The target is a MIP18 family-like domain-containing protein from Sphingomonadales: MHDLEGLIRRELDTIKDPCSIASGVPLGLDEMGLIDRIDIVGAAVTVYLRLTSPFCHMIGFFHVEAARLLGAIDGIETVQVIADNGLDWTPSLISAKAQRLRSERILAMADGLSEPA

The starting design is a 74-residue minibinder: SPNFVVDKDNPADFLPVVEYAIRELERELRFLERMAELSPDPDAVYRNMRPVLRLYRRMLRRRAEVRRELRAQQ

A model of the two together, with the target as the first chain:
């Protein structure tokens, strides 16, 4: 039961930030440190996002994907996503798991480049 | 910044959010196209645009799905 926030966070992490995709390193919302907090009040979930910059606003996209994913979880009826002004995010918020995954992707790319030679 | 609340069982709640997401992705794709025009390596920018374009197409399909659900309720 206390793991409902963990389940929500895992589902949200399957949403890849389009701006990070465009930079060539696609990471999920939790991997990138974009999830500020998750409030659960009854059957209503509110996801507070910390955006990487004031210029990359994907709140509608995040909301559509969050509503689709979280709406499939028993006990959730409504979903709201609220984004900040994009001024509080720093690269240090990228999780240790996400930093490890980035390193594994770099290593896999290097292996792919040497493999066909 | 828009403030949407989506009830999982109400397709009417999804339509404005999906349309907002489509506009966001169109803006992002236009920005990336300009970046490609200014880049010393435009092919790298275009390679990175392809997965964003796939997300955009998914939102277009979602809009069509929501519109069908709304028509079925009439």
């Amino acid at each position: 039961m206390h793991d409902l926030e963990g389940l929500i966070r895992r589902e949200l992490d399957t949403i890849k930030d389009p701006c990070s995709i465009a930079s060539g390193v696609p990471l999920g919302l939790d991997e990138m440190g974009l999830i500020d907090r998750i409030d659960i009040v009854g059957a209503a979930v509110t996801v507070y996002l910390r955006l990487t910059s004031p210029f990359c606003h994907m709140i509608g996209f995040f909301h559509v994907e969050a509503a689709r994913l979280l709406g499939a979880i028993d006990g959730i009826e409504t979903v709201q996503v609220i984004a900040d002004n994009g001024l509080d995010w720093t690269p240090s918020l990228i999780s240790a798991k996400a930093q490890r995954l980035r390193s594994e992707r770099i290593l896999a790319m290097a292996d792919g480049l040497s493999e066909p030679a | 910044s828009p403030n949407f609340v989506v009830d999982k069982d109400n397709p009417a709640d999804f339509l404005p959010v999906v349309e907002y997401a489509i506009r966001e992705l169109e803006r992002e794709l236009r920005f990336l196209e300009r970046m490609a025009e200014l880049s010393p390596d435009p092919d790298a920018v275009y390679r990175n645009m392809r997965p964003v374009l796939r997300l955009y197409r998914r939102m277009l399909r979602r809009r069509a799905e929501v519109r069908r659900e709304l028509r079925a309720q009439q």

The site centres on the target helix running from Ile59 to Gly71, preceded by the loop residues His57 and Met58. On one side lies a short helix spanning Pro18 to Ser23. On the other, Glu77 leads into a strand made of Thr78, Val79 and Gln80. The binder meets this surface with an N-terminal loop and two helices.

All structures and binding outcomes here come from a predictive model, not from measurement. Each round makes one or two swaps in the parent sequence, which is the best binder so far. Swaps are always in the binder, while residues written like Met58 are the target's unless marked otherwise.

## Round 1: positions 8 and 24

What follows from changing lysine 8 to glutamate in the loop and glutamate 24 to leucine in the first helix?

Computed binding goes down sharply, and the parent sequence stays. The lysine lies against Gly71 and Glu77, while glutamate 24 hydrogen-bonds to the backbone of Ile59, Gly60 and Phe61. The variant cannot be placed reliably. A new negative charge near Glu77 could be responsible, as could leucine's inability to make those bonds.

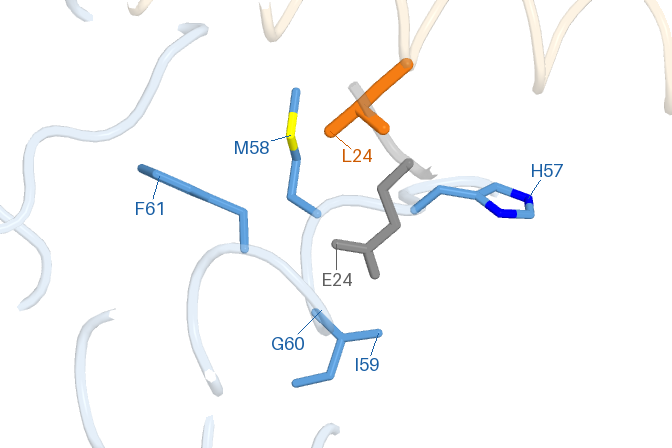
Glutamate 24 to leucine beside target residues His57 to Phe61, with the old side chain gray, the new one orange and the target's residues blue. The close-ups each come from a single predicted structure, whose polar contacts are dashed; only those that persist from model to model count as bonds in the text.

## Round 2: position 24

How does glutamate 24 to tyrosine fare alone?

It is expected to hurt greatly and is dropped. No dependable binding arrangement emerges. A carboxylate suits the exposed backbone NH groups at the start of a helix, and a bulky tyrosine probably cannot cap Ile59 to Phe61 in the same way.

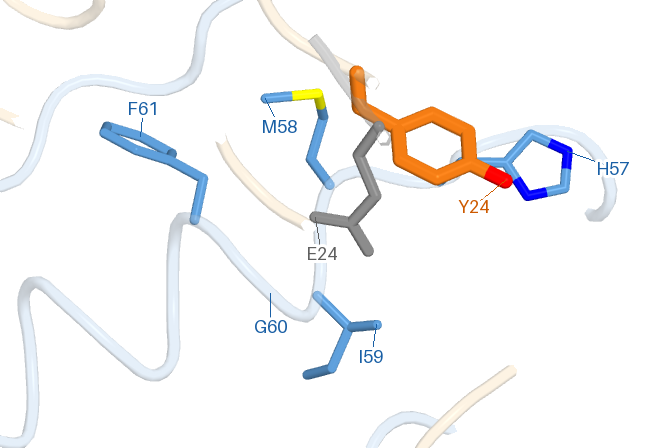
Glutamate 24 to tyrosine, with target residues His57 to Phe61.

## Round 3: positions 58 and 59

In the second helix, what do arginine 58 to histidine and methionine 59 to leucine do together?

The variant is expected to be a much weaker binder, so neither is kept. The arginine forms a salt bridge with Glu65, and the methionine rests on Phe61 and Val64. Their replacements have no trustworthy placement. Branched leucine may fit less well than flexible methionine, but the two effects are not separated.

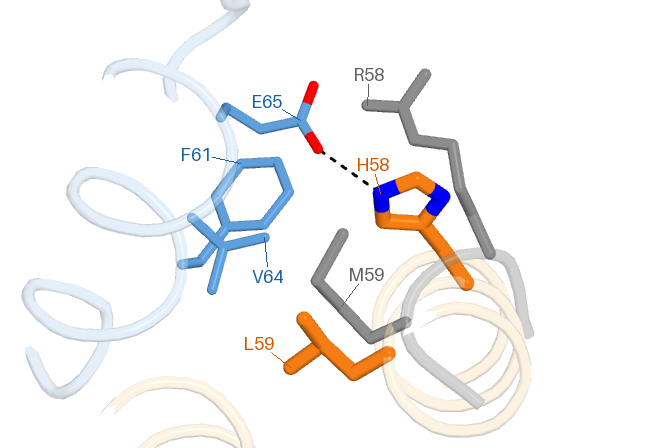
Arginine 58 to histidine and methionine 59 to leucine, with target Phe61, Val64 and Glu65.

## Round 4: position 7

What is the effect of aspartate 7 to histidine in the loop?

Computed binding goes up, and the swap enters the parent sequence. The aspartate sits near the negatively charged Glu77, whereas histidine lies against Thr78. The binder's Asp9 also ceases to be close to Glu77, and its Val5 gains contact with Thr78. Less repulsion and closer packing along the strand plausibly both contribute.

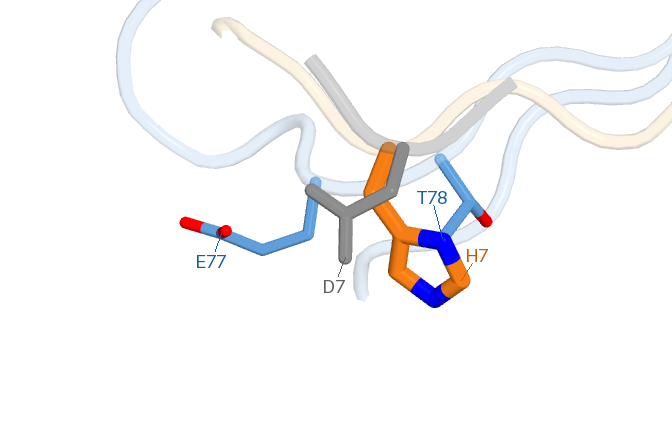
Aspartate 7 to histidine, with target Glu77 and Thr78.

## Round 5: position 17

How does the first helix respond to valine 17 to asparagine?

Computed binding falls steeply, and valine stays. It sits against His63 and Val64 on the central helix, while the variant finds no convincing position. Burying a polar amide there probably costs hydrogen bonds to water that the target does not replace.

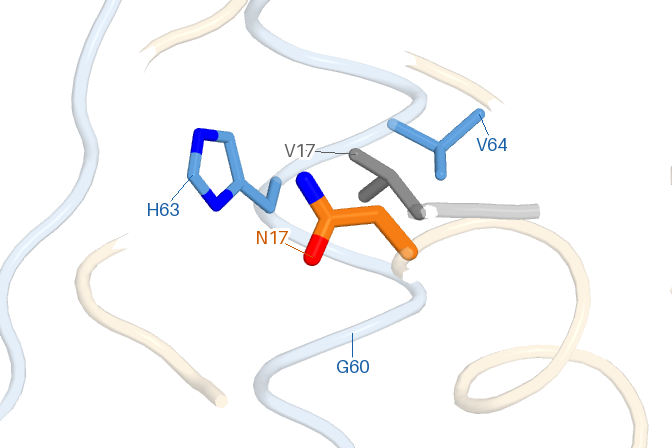
Valine 17 to asparagine, with target Gly60, His63 and Val64.

## Round 6: position 58

What comes of arginine 58 to alanine?

Computed binding is essentially unchanged, and the parent sequence keeps arginine. The salt bridge to Glu65 disappears and alanine makes no lasting contact, although the binder's Phe14 picks up Val64. The bridge therefore seems to contribute little overall.

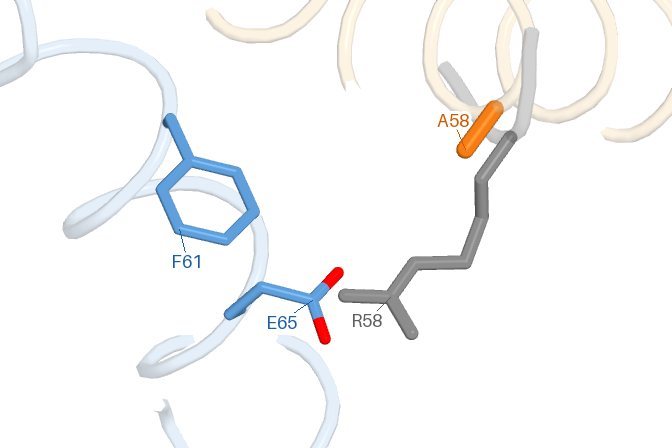
Arginine 58 to alanine, with target Phe61 and Glu65.

## Round 7: position 28

Further along the first helix, what does glutamate 28 to leucine do?

It is expected to help greatly and is carried forward. Glutamate only grazes Met58, while leucine nestles against both Met58 and Pro18. Covering this nonpolar patch with a nonpolar side chain is the likely gain, even though the binder's Asp9 comes near Glu77 again.

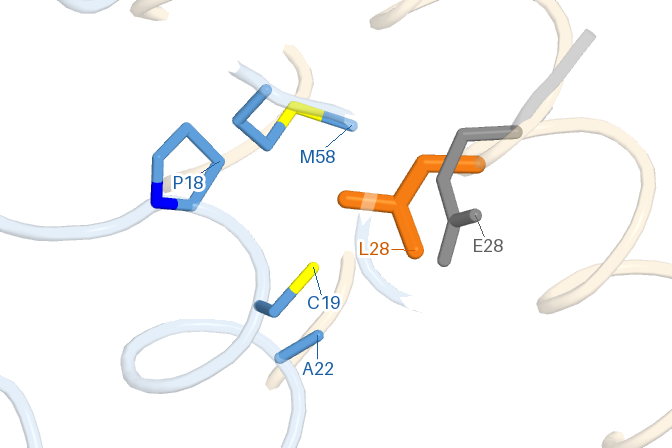
Glutamate 28 to leucine, with target Pro18, Cys19, Ala22 and Met58.

## Round 8: position 58

How does arginine 58 to phenylalanine compare with the parent sequence?

Computed binding goes down, so the swap is set aside. The ring just brushes Glu65 in place of the salt bridge, and the binder's loop loses contacts with Gly71 and Glu77. Since alanine is tolerated here, the cost more likely comes from accommodating the ring than from losing the bridge.

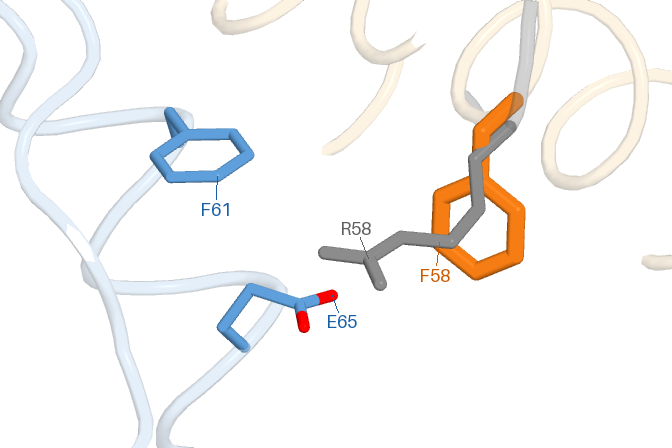
Arginine 58 to phenylalanine, with target Phe61 and Glu65.

## Round 9: positions 20 and 55

What happens with one swap in each helix, tyrosine 20 to glutamine and leucine 55 to arginine?

This variant is expected to be a stronger binder and becomes the parent sequence. Glutamine settles against Gly60, which tyrosine only skims. Arginine keeps leucine's contact with Phe61 and trades Pro18 for Ile21, presumably using the hydrocarbon part of its long side chain. Either swap, or both, may supply the gain.

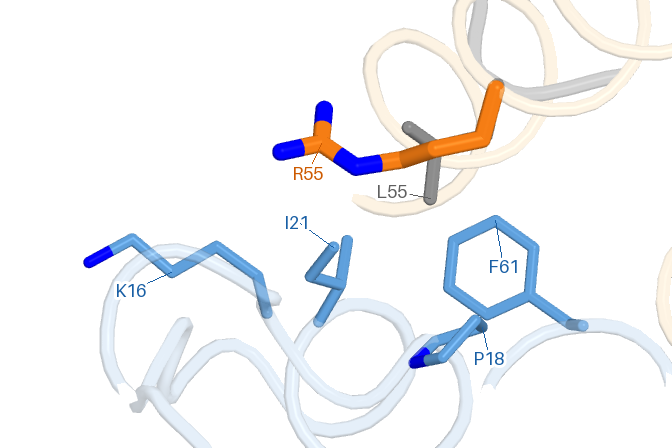
Leucine 55 to arginine, with target Lys16, Pro18, Ile21 and Phe61.

## Round 10: positions 6 and 21

What results from pairing valine 6 to alanine with alanine 21 to tyrosine?

The pair is expected to hurt badly and is discarded. Valine 6 touches His63 and Ala67 while its backbone pairs with Val79, and alanine 21 fits against Gly60 and Phe61. The variant's placement is uncertain. The first swap may leave a gap, and the second may wedge the helices apart.

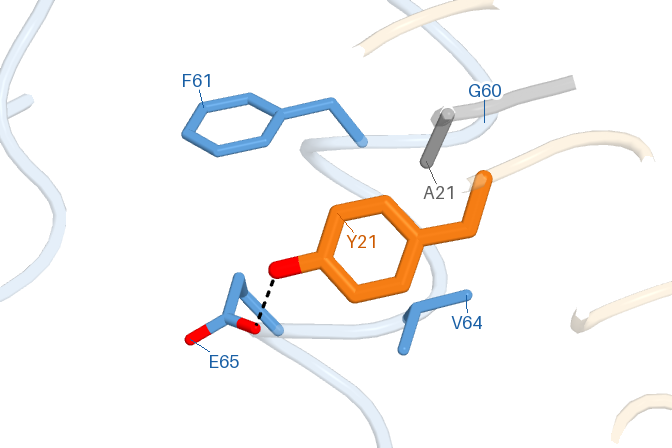
Alanine 21 to tyrosine, with target Gly60, Phe61, Val64 and Glu65.

## Round 11: positions 5 and 21

How do valine 5 to tyrosine and alanine 21 to glutamine fare?

Computed binding drops a long way, and neither is retained. Valine 5 lies across Thr78 and Gln80, but no reliable complex shows where the new residues go. Crowding at position 21, opposite Gly60, would fit this round and the previous one, although each includes a second swap.

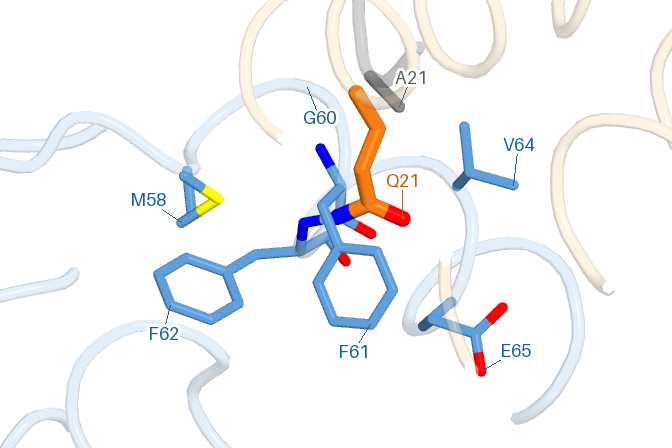
Alanine 21 to glutamine, with the variant laid onto the earlier design's pose near target Gly60, Phe61 and Val64.

## Round 12: position 14

Near the start of the first helix, what does phenylalanine 14 to arginine do?

A far weaker binder is expected, so phenylalanine remains. Its ring rests on Ala67, whereas arginine finds no steady partner. The binder shifts, and its Val5 loses Thr78 and Gln80. The ring may help hold both helix and loop in place.

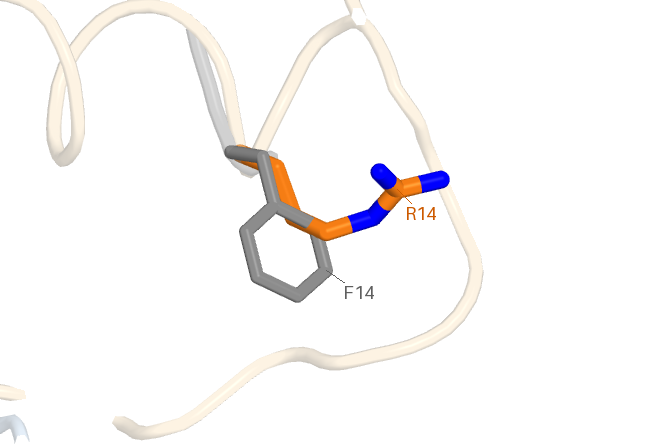
Phenylalanine 14 to arginine, with the old binder laid onto the new pose.

## Round 13: positions 6 and 59

What is the combined effect of valine 6 to asparagine and methionine 59 to glutamate?

Computed binding goes far down, leaving the parent sequence as it is. Asparagine keeps none of valine's contacts with His63, Ala67 and Val79. Glutamate gives up Phe61 and Val64 and scarcely reaches Arg68. The binder moves, also losing its backbone bond to Glu77. Both swaps put polar groups at nonpolar contacts, so either could be the cause.

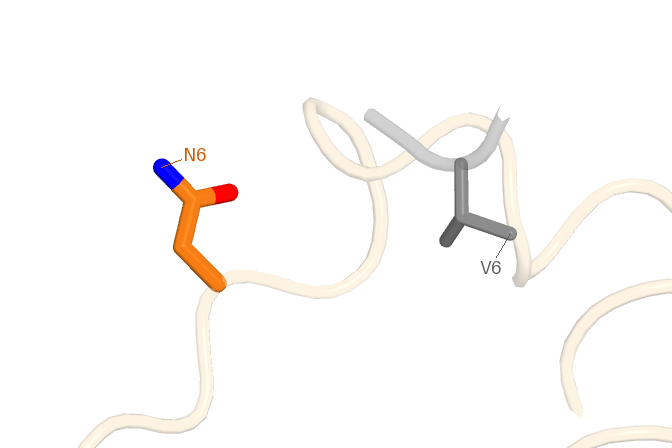
Valine 6 to asparagine, with the old binder laid onto the new pose.

## Round 14: position 17

Where does valine 17 to glutamate lead?

It is expected to hurt severely and is not kept. Valine now touches Gly60, His63 and Val64, but glutamate retains only His63. Together with the asparagine result, this suggests that the spot needs a nonpolar side chain.

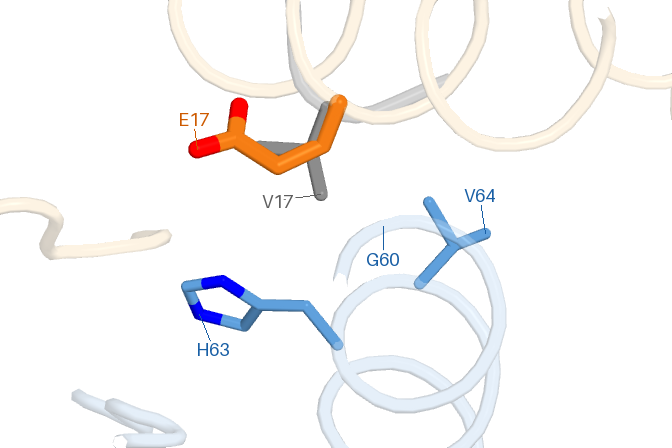
Valine 17 to glutamate, with target Gly60, His63 and Val64.

## Round 15: position 48

In the second helix, what comes of asparagine 48 to methionine?

Computed binding goes down, and asparagine stays. Both residues touch Ala22, but only asparagine hydrogen-bonds to its backbone. The binder's Val52 also loses Ala22. Nonpolar contact apparently does not make up for the missing bond.

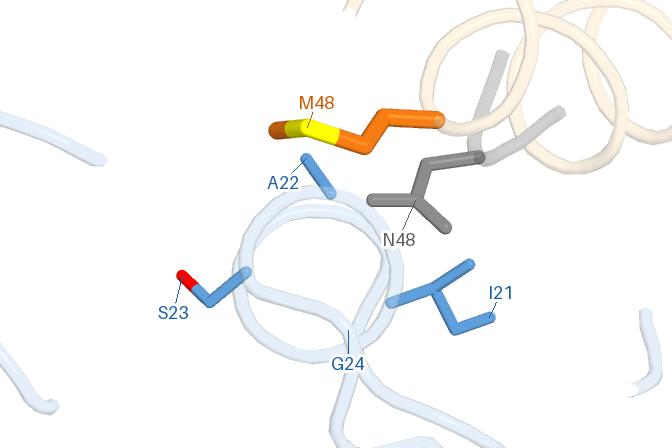
Asparagine 48 to methionine, with target residues Ile21 to Gly24.

## Round 16: position 28

How does leucine 28 to aspartate affect the design?

It is expected to be a much weaker binder, so leucine is retained. Aspartate loses Pro18 and hardly reaches Met58. The binder also loses its Leu32 contact and Asn48 hydrogen bond with Ala22. Like the original glutamate, an acid seems poorly matched to this nonpolar patch.

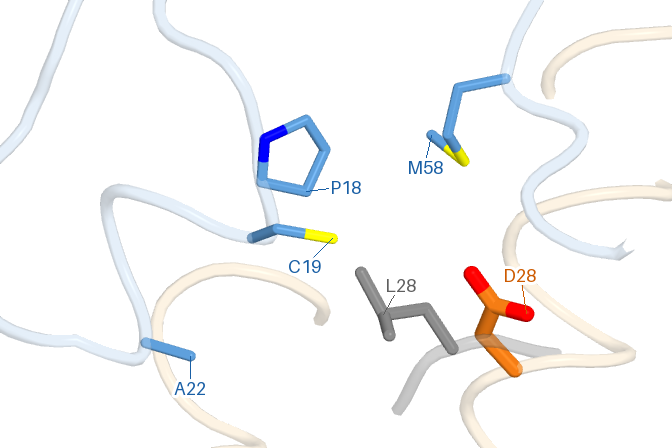
Leucine 28 to aspartate, with target Pro18, Cys19, Ala22 and Met58.

## Round 17: position 48

What does asparagine 48 to phenylalanine do?

Computed binding falls sharply, and the swap is dropped. The ring touches Ala22 without the backbone hydrogen bond, and the binder's Val52 loses Ile21. Methionine also lacks that bond, so the larger penalty may reflect the ring's rigid bulk.

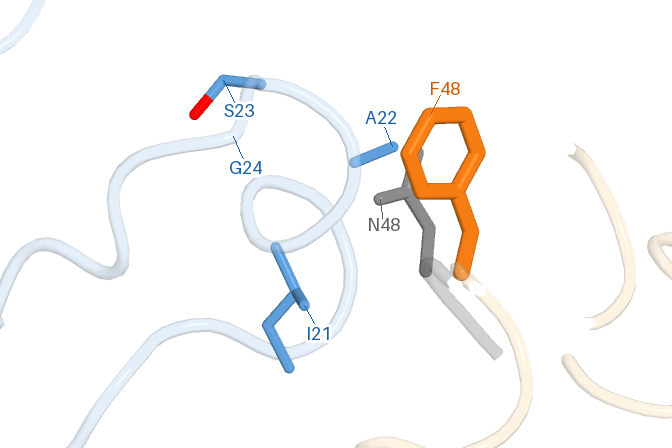
Asparagine 48 to phenylalanine, with target residues Ile21 to Gly24.

## Round 18: position 25

Midway along the first helix, what follows from leucine 25 to lysine?

The swap is expected to hurt greatly, and the parent sequence stands. Leucine lies against Pro18, while the lysine variant has no well-defined placement. A charge is probably costly so close to Pro18, Met58 and Phe61.

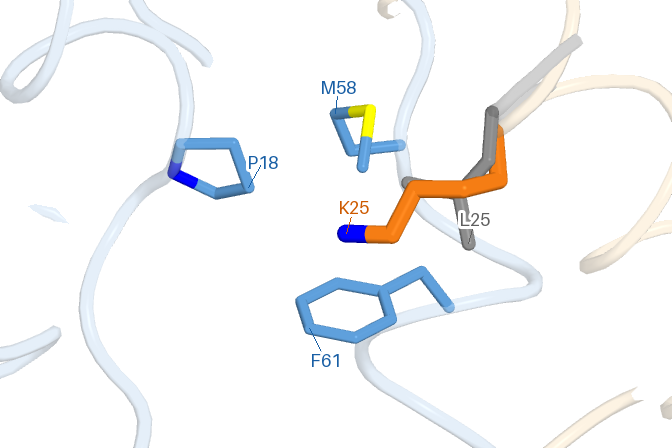
Leucine 25 to lysine, with target Pro18, Met58 and Phe61.

## Round 19: position 32

How does leucine 32 to valine compare?

Computed binding stays about level, and leucine is kept. The shorter valine reduces the contact with Ala22 to a light touch, which suggests that close packing here matters little.

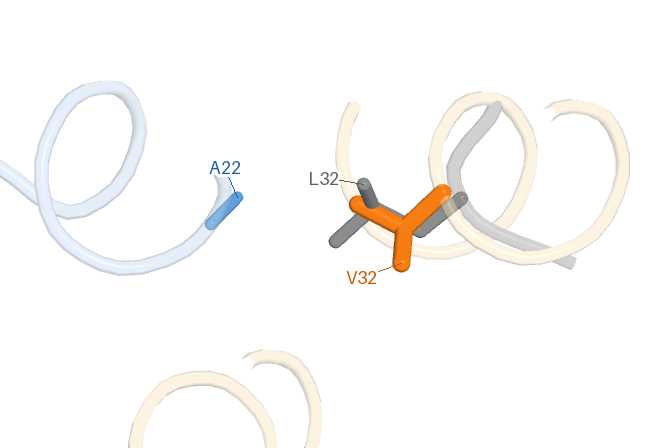
Leucine 32 to valine, with target Ala22.

## What the predictions favor

The best design in the series is: SPNFVVHKDNPADFLPVVEQAIRELERLLRFLERMAELSPDPDAVYRNMRPVLRRYRRMLRRRAEVRRELRAQQ

It carries aspartate 7 to histidine, tyrosine 20 to glutamine, glutamate 28 to leucine and leucine 55 to arginine, and is expected to be a much stronger binder than the start.

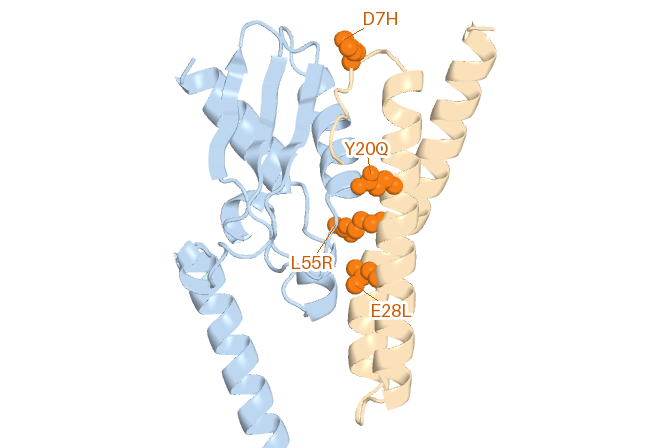
The final complex, with the target pale blue, the binder pale orange and side chains that differ from the start as orange spheres.

The predictions favor a nonpolar face on the binder's first helix: phenylalanine 14 on Ala67, valine 17 on His63 and Val64, and leucines 25 and 28 over the patch formed by Pro18 and Met58. They also favor two polar side chains that hydrogen-bond to the target's backbone, glutamate 24 at the start of the central helix and asparagine 48 at Ala22. Near Glu77, histidine is preferred to aspartate at position 7.

Support for valines 5 and 6, lysine 8, glutamine 20, a small residue at 21, arginine 55 and methionine 59 is less direct, because it comes from paired swaps. Position 32 tolerates valine, and position 58 tolerates alanine. The predictions argue against charged or polar residues on the nonpolar face, an aromatic ring at 58, and side chains at 24 or 48 that give up the bonds to the target's backbone.